Substitutions in a nanobody designed against a bacterial NIL domain-containing protein

The target is a NIL domain-containing protein from bacteria: MTNARFHLTFPEHLISEPVIHRVGKDFGLVTNIRRANIEERHGWVILEVDGTDEAIAAAAAWLASQGVQVDRLEA

The starting nanobody, numbered sequentially along its chain: QLQLVESGGGLVQAGGSLRLSCTASGSVDEAGWFRQGPGKEREFVAYINSSRGSTYYADSVKGRFTISRDNAKNTLYLQMNSLKSEDTAVYYCAAFRQTGTFRAVWGKGTRVTVSS

Predicted complex (target, then binder):
Amino acid sequence: MTNARFHLTFPEHLISEPVIHRVGKDFGLVTNIRRANIEERHGWVILEVDGTDEAIAAAAAWLASQGVQVDRLEA
Amino acid sequence: QLQLVESGGGLVQAGGSLRLSCTASGSVDEAGWFRQGPGKEREFVAYINSSRGSTYYADSVKGRFTISRDNAKNTLYLQMNSLKSEDTAVYYCAAFRQTGTFRAVWGKGTRVTVSS
């Protein structure tokens, strides 16, 4: 099990979508929101995840595929 | 610029098998397959990290699909077995590069139709 921290920047069309819920559900990750700033037209989240290295990597790839800007932070 | 070209799509009966290929114009370490069904959003199918030797699959395809790579040919594969009608989609390969921001490069897609 690995802990990782990401800065996620959401494009406008994803603000109303349950993206973080899907990260947890579809990839079997425990998610914790550390900080967030969500407004009508933009948003960002500092997301902490716990899971296997391969699940975390797959989730990051999926987020990027959705148009989320994904930056891995040092813990 | 890195370019990806998918091939191997086609019409197949339910229960059948199909192997998709994705040839990259350069070296790729993290890659995956995604698909988009009629009227649906693009969904995750499979992921591979070649240097770590790790894979990850969506629950809907576990046990039926296998992602693999031939590094000598810069080619990514998706072996699809026991196909179901819900597997009908345009399949996209993607390569992932991380130079600060994690970013995806996409192929143009290959269509798979599973007839019942």

Every structure and binding outcome here comes from computation, not from experiment.

1. Problem: Could Y47R weaken the interaction with the target? Solution: Yes, it is predicted to weaken it greatly. The binder's Tyr47, at the start of the CDR2 loop, rests against Ala57, Ala58 and Ala61 on a target helix. With arginine, no reliable binding arrangement emerges, probably because these alanines offer nothing to offset a buried charge. The starting design remains the baseline.

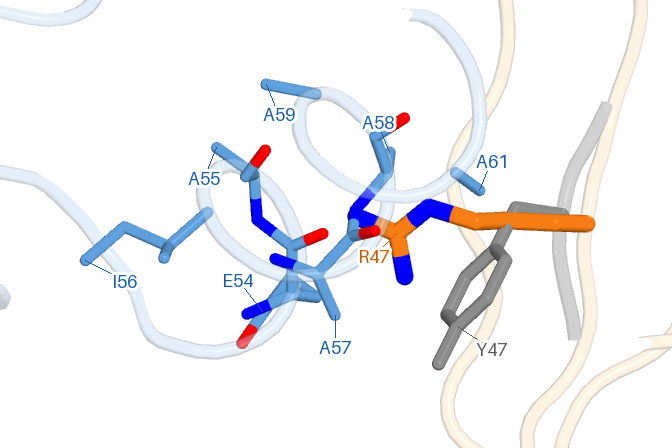
Y47R overlaid on the baseline pose, with the old side chain gray, the new one orange and target residues, including Ala57, Ala58 and Ala61, blue. Throughout, dashed lines are the polar contacts of just the one model drawn; some don't hold up in repeat predictions, and the text doesn't count them.

2. Problem: Does Y47K+Y56L weaken or strengthen the binder's grip? Solution: It weakens the predicted grip sharply. In the baseline, Tyr56, at the far end of CDR2, hydrogen-bonds to the backbone of target Phe27 and lies against Phe27, Glu54, Ala55 and Ala58. The variant removes that ring, brings a charge to the alanine patch and cannot be placed with confidence. Either substitution could be responsible.

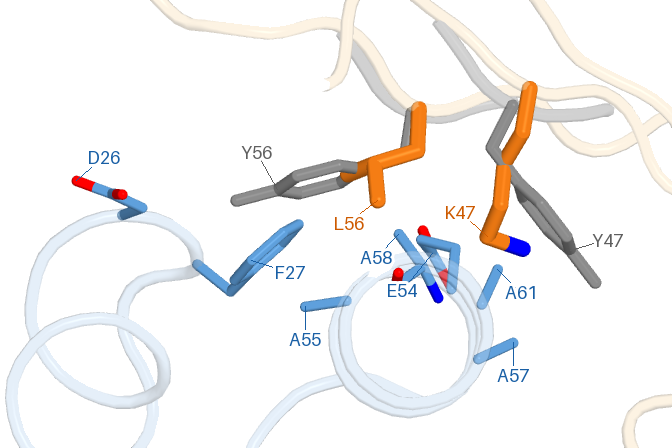
Y47K+Y56L overlaid on the baseline pose, near target Phe27, Glu54, Ala58 and Ala61.

3. Problem: Any binding penalty from V28I? Solution: None is predicted, and no bonus either. Neither valine nor isoleucine at this CDR1 position keeps in contact with the target, so the extra carbon presumably has nothing to act on. The baseline stands.

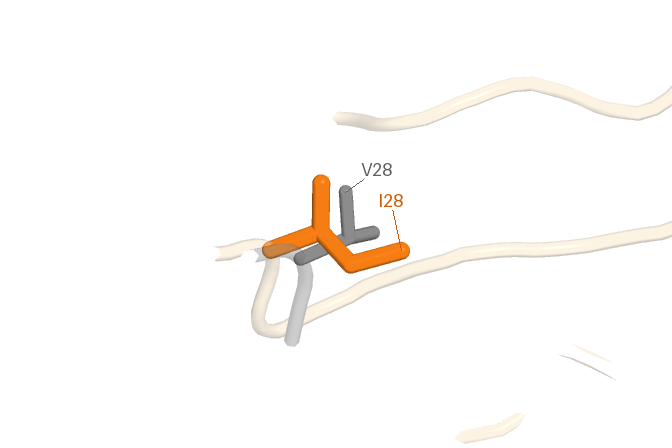
V28I, with no target residue close enough to draw.

4. Problem: Give a verdict on Y47G+S54G: tighter, looser or the same binding? Solution: Much looser, by prediction. Glycine removes both the Tyr47 ring that covers the target's alanines and the CDR2 Ser54 side chain that meets target Glu54, and the pose becomes uncertain. Lost packing and added flexibility are plausible causes, though the two substitutions cannot be separated.

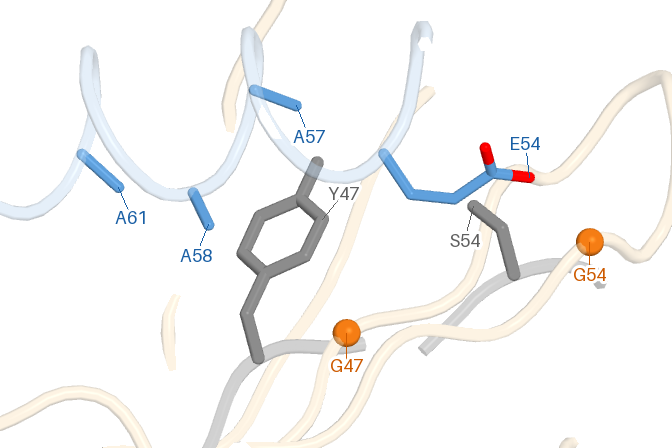
Y47G+S54G beside target Glu54, Ala57, Ala58 and Ala61.

5. Problem: Does F96Y affect how the binder binds the target? Solution: It seems to: predicted binding weakens. Phe96, in the CDR3 loop, sits against target Ala61, and tyrosine yields no dependable complex. The only addition is a hydroxyl, which suggests that this spot has little room for one or no polar partner to offer it.

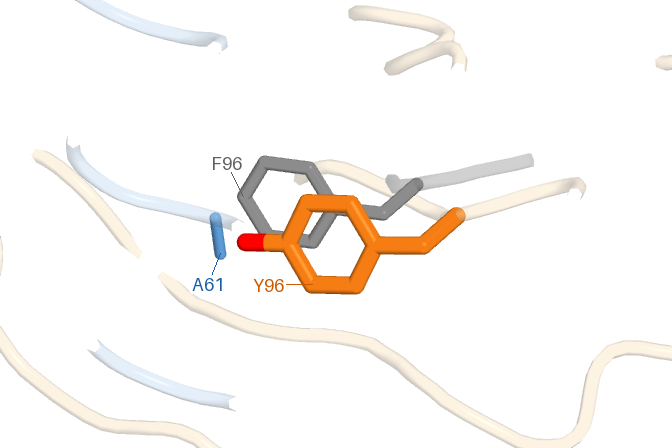
F96Y beside target Ala61.

6. Problem: Could R52S weaken the interaction? Solution: Unlikely; it is expected to stay similar. Arg52 in CDR2 forms a salt bridge with target Asp53, whereas serine makes no lasting contact. The bridge apparently contributes little, as is common for charge pairs exposed to water. The baseline keeps Arg52.

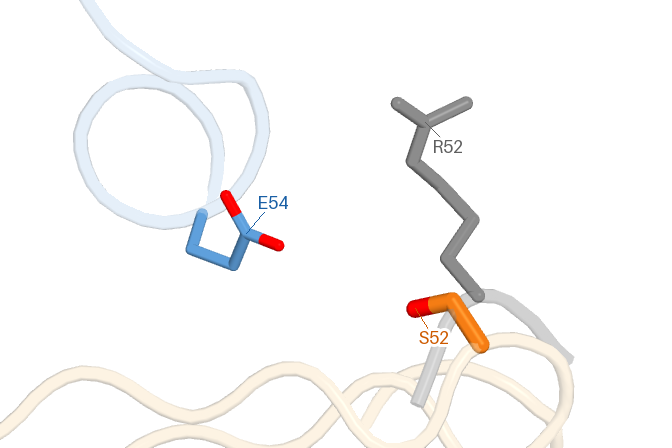
R52S near target Glu54, with the baseline binder overlaid on the variant's pose.

7. Problem: Does Y47V weaken or strengthen the grip? Solution: Neither; the modelled grip is essentially unchanged. Valine reaches only Ala58 of the three target alanines, and the binder's Phe44 loses contact with target Trp62. Set beside Y47R, this suggests that nonpolar character matters more at position 47 than a large ring does. Tyr47 stays.

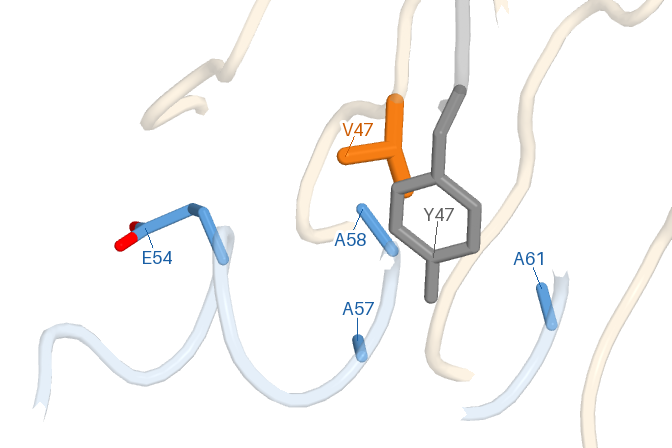
Y47V beside target Glu54, Ala57, Ala58 and Ala61.

8. Problem: Any binding penalty from F102D? Solution: Yes, a penalty is predicted. Phe102 in CDR3 nestles against target Ala60, Ala61 and Val70, and its backbone hydrogen-bonds to that of Val70. Aspartate leaves the binder without a convincing pose, probably because a short, charged side chain suits this hydrophobic site poorly.

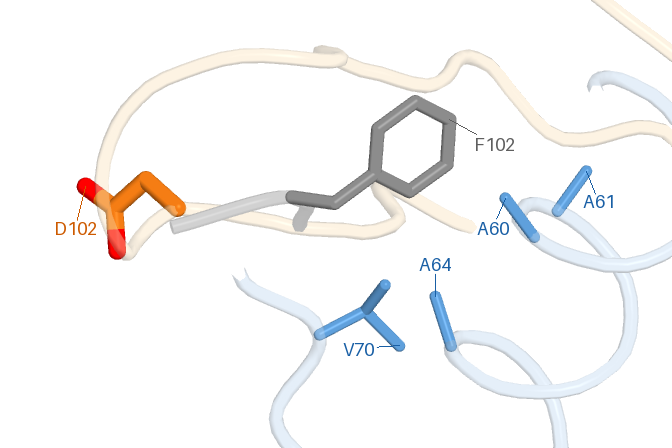
F102D overlaid on the baseline pose, near target Ala60, Ala61, Ala64 and Val70.

9. Problem: Give a verdict on F96R: tighter, looser or the same? Solution: Far looser, as computed. The binder gives up the ring that covers target Ala61, and no trustworthy complex results. As at position 47, the likely difficulty is a charge pressed against the nonpolar face of the target helix.

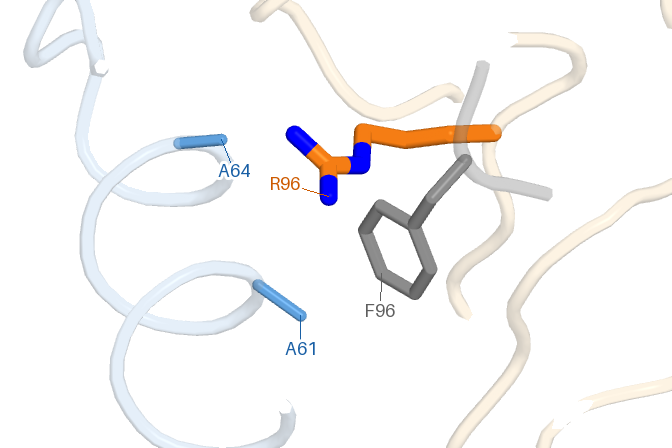
F96R beside target Ala61 and Ala64.

10. Problem: Does F102L affect binding? Solution: It seems to: predicted binding improves. Leucine keeps the backbone bond to target Val70 and settles against Ala60 and Ala64, where phenylalanine meets Ala60, Ala61 and Val70. The binder's neighbouring Thr101 gains a backbone hydrogen bond to target Asp71. A smaller hydrophobic side chain may let CDR3 fit better along the target strand. This variant becomes the baseline.

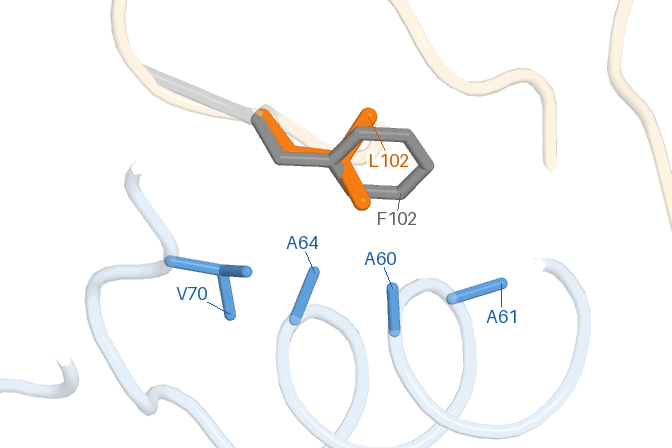
F102L beside target Ala60, Ala61, Ala64 and Val70.

11. Problem: Could T55N+T101K weaken the interaction? Solution: Yes, it is predicted to weaken it. Position 55 in CDR2 only grazes target Glu54 with either residue. In CDR3, lysine trades Thr101's hydrogen bonds to target Asp71 for contact with Gln69. That trade could be costly, but the effect of T55N is not isolated.

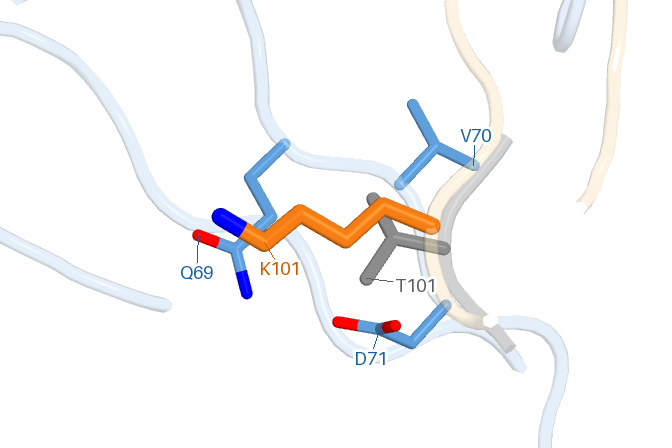
T101K beside target Gln69, Val70 and Asp71.

12. Problem: Does T101I weaken or strengthen the grip? Solution: Neither; the predicted grip is about the same. Isoleucine also gives up the hydrogen bonds to target Asp71 and leans on Gln69. Those bonds therefore seem replaceable, and their loss alone does not explain the previous result. The baseline is unchanged.

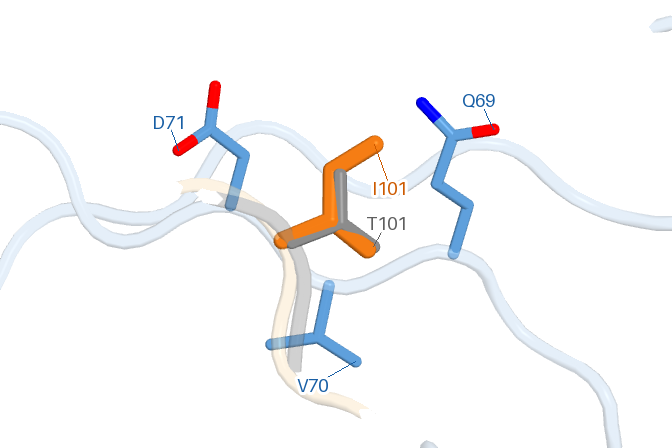
T101I beside target Gln69, Val70 and Asp71.

13. Problem: Any binding penalty from V28I now that the baseline carries Leu102? Solution: None is computed, and no bonus. This CDR1 position still makes no sustained contact with the target, whichever residue it holds, and Val28 stays.

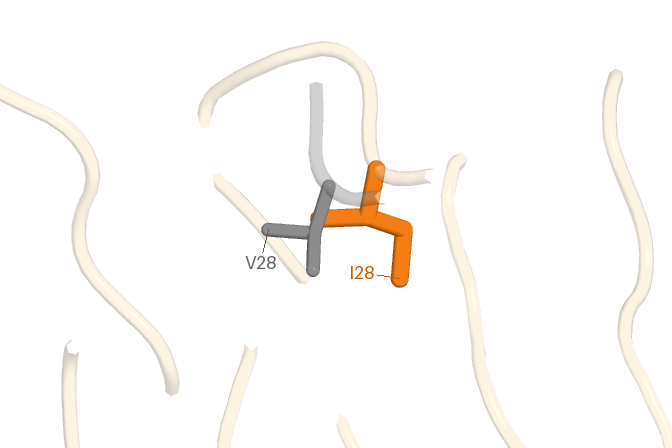
V28I, with no target residue near enough to show.

14. Problem: Give a verdict on T101R: tighter, looser or the same? Solution: Tighter, by prediction. Arginine replaces threonine's hydrogen bonds to target Asp71 with a salt bridge and lies along both Gln69 and Asp71. Among other shifts, target Ala61 gains contact with the binder's Phe34 and loses it with Tyr47. Lysine forms no such bridge in variant 11, so arginine's reach and forked tip probably matter beyond its charge. T101R joins the baseline.

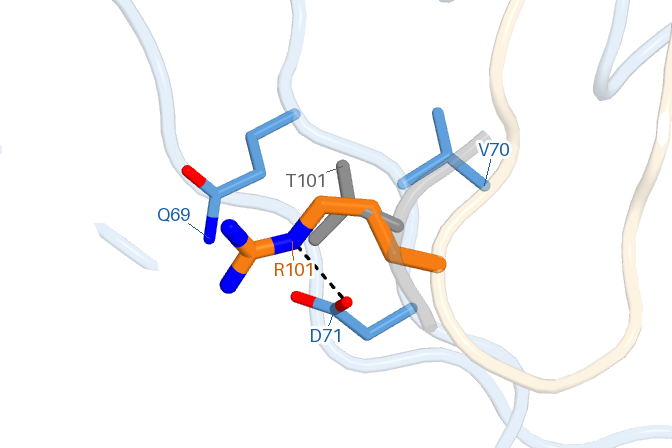
T101R beside target Gln69, Val70 and Asp71.

15. Problem: Does T55Q+Y56I affect binding? Solution: It seems to: modelled binding weakens greatly. Ile56 still meets target Glu54 and Ala55, but lacks tyrosine's hydrogen bond to the Phe27 backbone and its packing against Phe27 and Ala58. The binder's Phe44 also parts from target Trp62. Position 55 loses only a glancing contact with Glu54, making Y56I the likelier cause, though it is not tested alone.

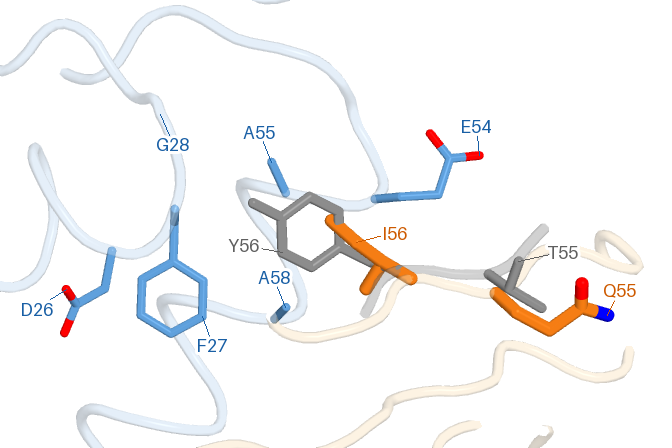
T55Q+Y56I near target Phe27, Glu54, Ala55 and Ala58.

16. Problem: Could Q98W weaken the interaction? Solution: Unlikely; it is predicted to strengthen it. Gln98 in CDR3 rests only on target Arg72. Tryptophan keeps that contact and adds Phe6, Ala60 and Val70, although the binder's Leu102 packs less against Val70. The broad ring appears to cover a hydrophobic patch where the target's helix meets its strands. Q98W is carried forward.

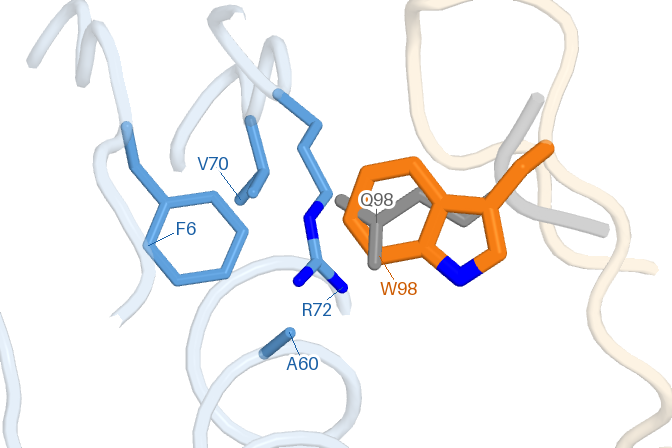
Q98W beside target Phe6, Ala60, Val70 and Arg72.

17. Problem: Does F96V weaken or strengthen the grip? Solution: It weakens the computed grip severely. Valine only brushes target Ala61, against which phenylalanine is well seated. Taken with tyrosine and arginine, this suggests that position 96 needs both reach and a wholly nonpolar side chain.

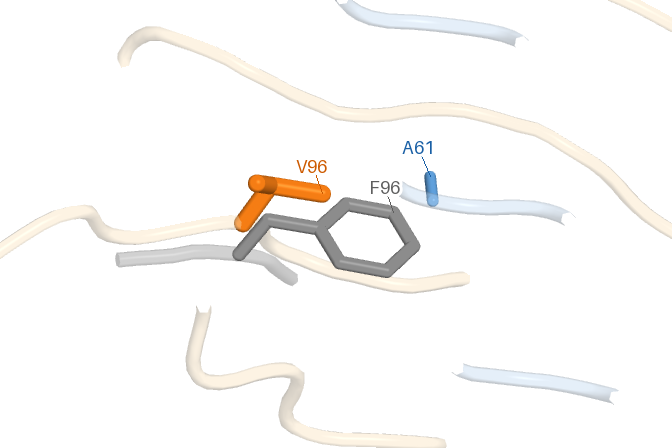
F96V beside target Ala61.

18. Problem: Any binding penalty from Y56L+G100Y? Solution: Yes, a large one is predicted. Leu56 retains target Glu54 and Ala55 but loses Ala58 and both interactions with Phe27. In CDR3, Tyr100 preserves glycine's backbone hydrogen bond with target Arg72 and adds contact with Asp71. Losing Tyr56 is again the probable cause, but a cost from replacing the flexible glycine cannot be excluded.

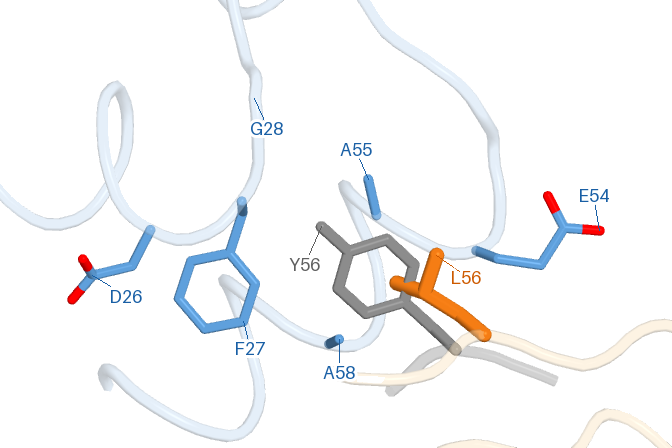
Y56L near target Phe27, Glu54, Ala55 and Ala58.

19. Problem: Give a verdict on S50W+R103L: tighter, looser or the same? Solution: Tighter, as modelled. Neither position 50 in CDR2 nor position 103 in CDR3 holds a consistent contact with the target, before or after. The contacts do not explain the gain, and neither substitution can be credited alone. Both are kept.

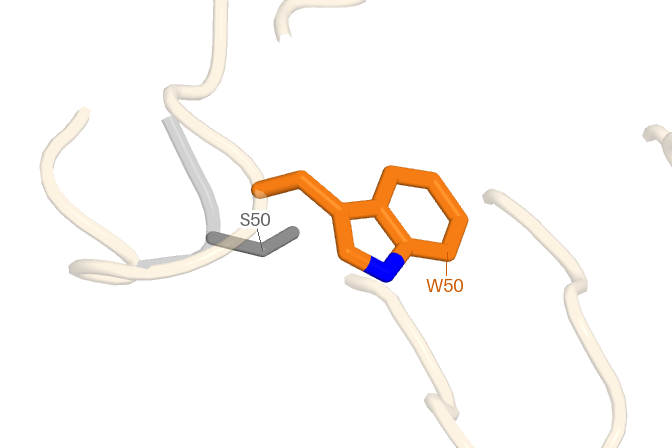
S50W, with no target residue close enough to draw.

The best design overall carries S50W+Q98W+T101R+F102L+R103L and is predicted to bind far better than the starting nanobody, with a confidently modelled interface: QLQLVESGGGLVQAGGSLRLSCTASGSVDEAGWFRQGPGKEREFVAYINWSRGSTYYADSVKGRFTISRDNAKNTLYLQMNSLKSEDTAVYYCAAFRWTGRLLAVWGKGTRVTVSS

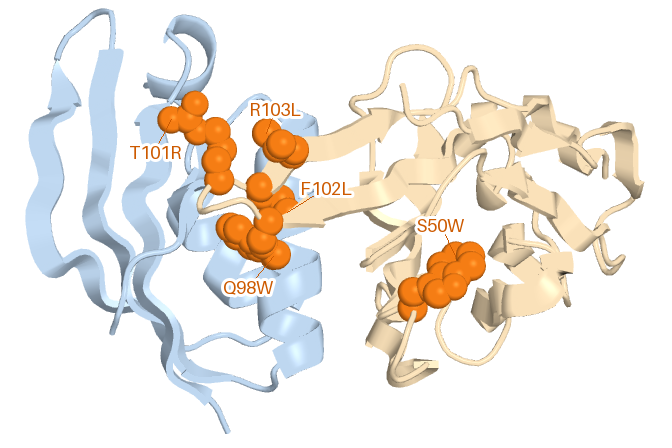
The whole final complex, with the target pale blue, the binder pale orange and the side chains that differ from the start as orange spheres.

The predictions favor a binder that covers the target's alanine-rich helix with nonpolar side chains. The binder's Phe96 on target Ala61 outperforms every replacement tried, while position 47 accepts tyrosine or valine. Tyr56 links that helix to target Phe27 through its ring and a hydrogen bond; every variant lacking it fares far worse, though each has a second substitution. The binder's Phe34, Phe44 and Trp106, never varied, extend the aromatic cover to target Trp62 and Ser65.

Along the target strand from Gln69 to Arg72, the predictions favor a CDR3 that pairs backbone to backbone through positions 100 and 102. They prefer tryptophan at 98 for the patch around target Phe6, arginine at 101 for target Asp71, and a hydrophobic residue at 102, with leucine ahead of phenylalanine. Trp50 and Leu103 help as a pair, for no evident reason. The changes to avoid in the binder are a charge at 47, 96 or 102, a smaller or more polar residue at 96 and, most likely, the loss of Tyr56.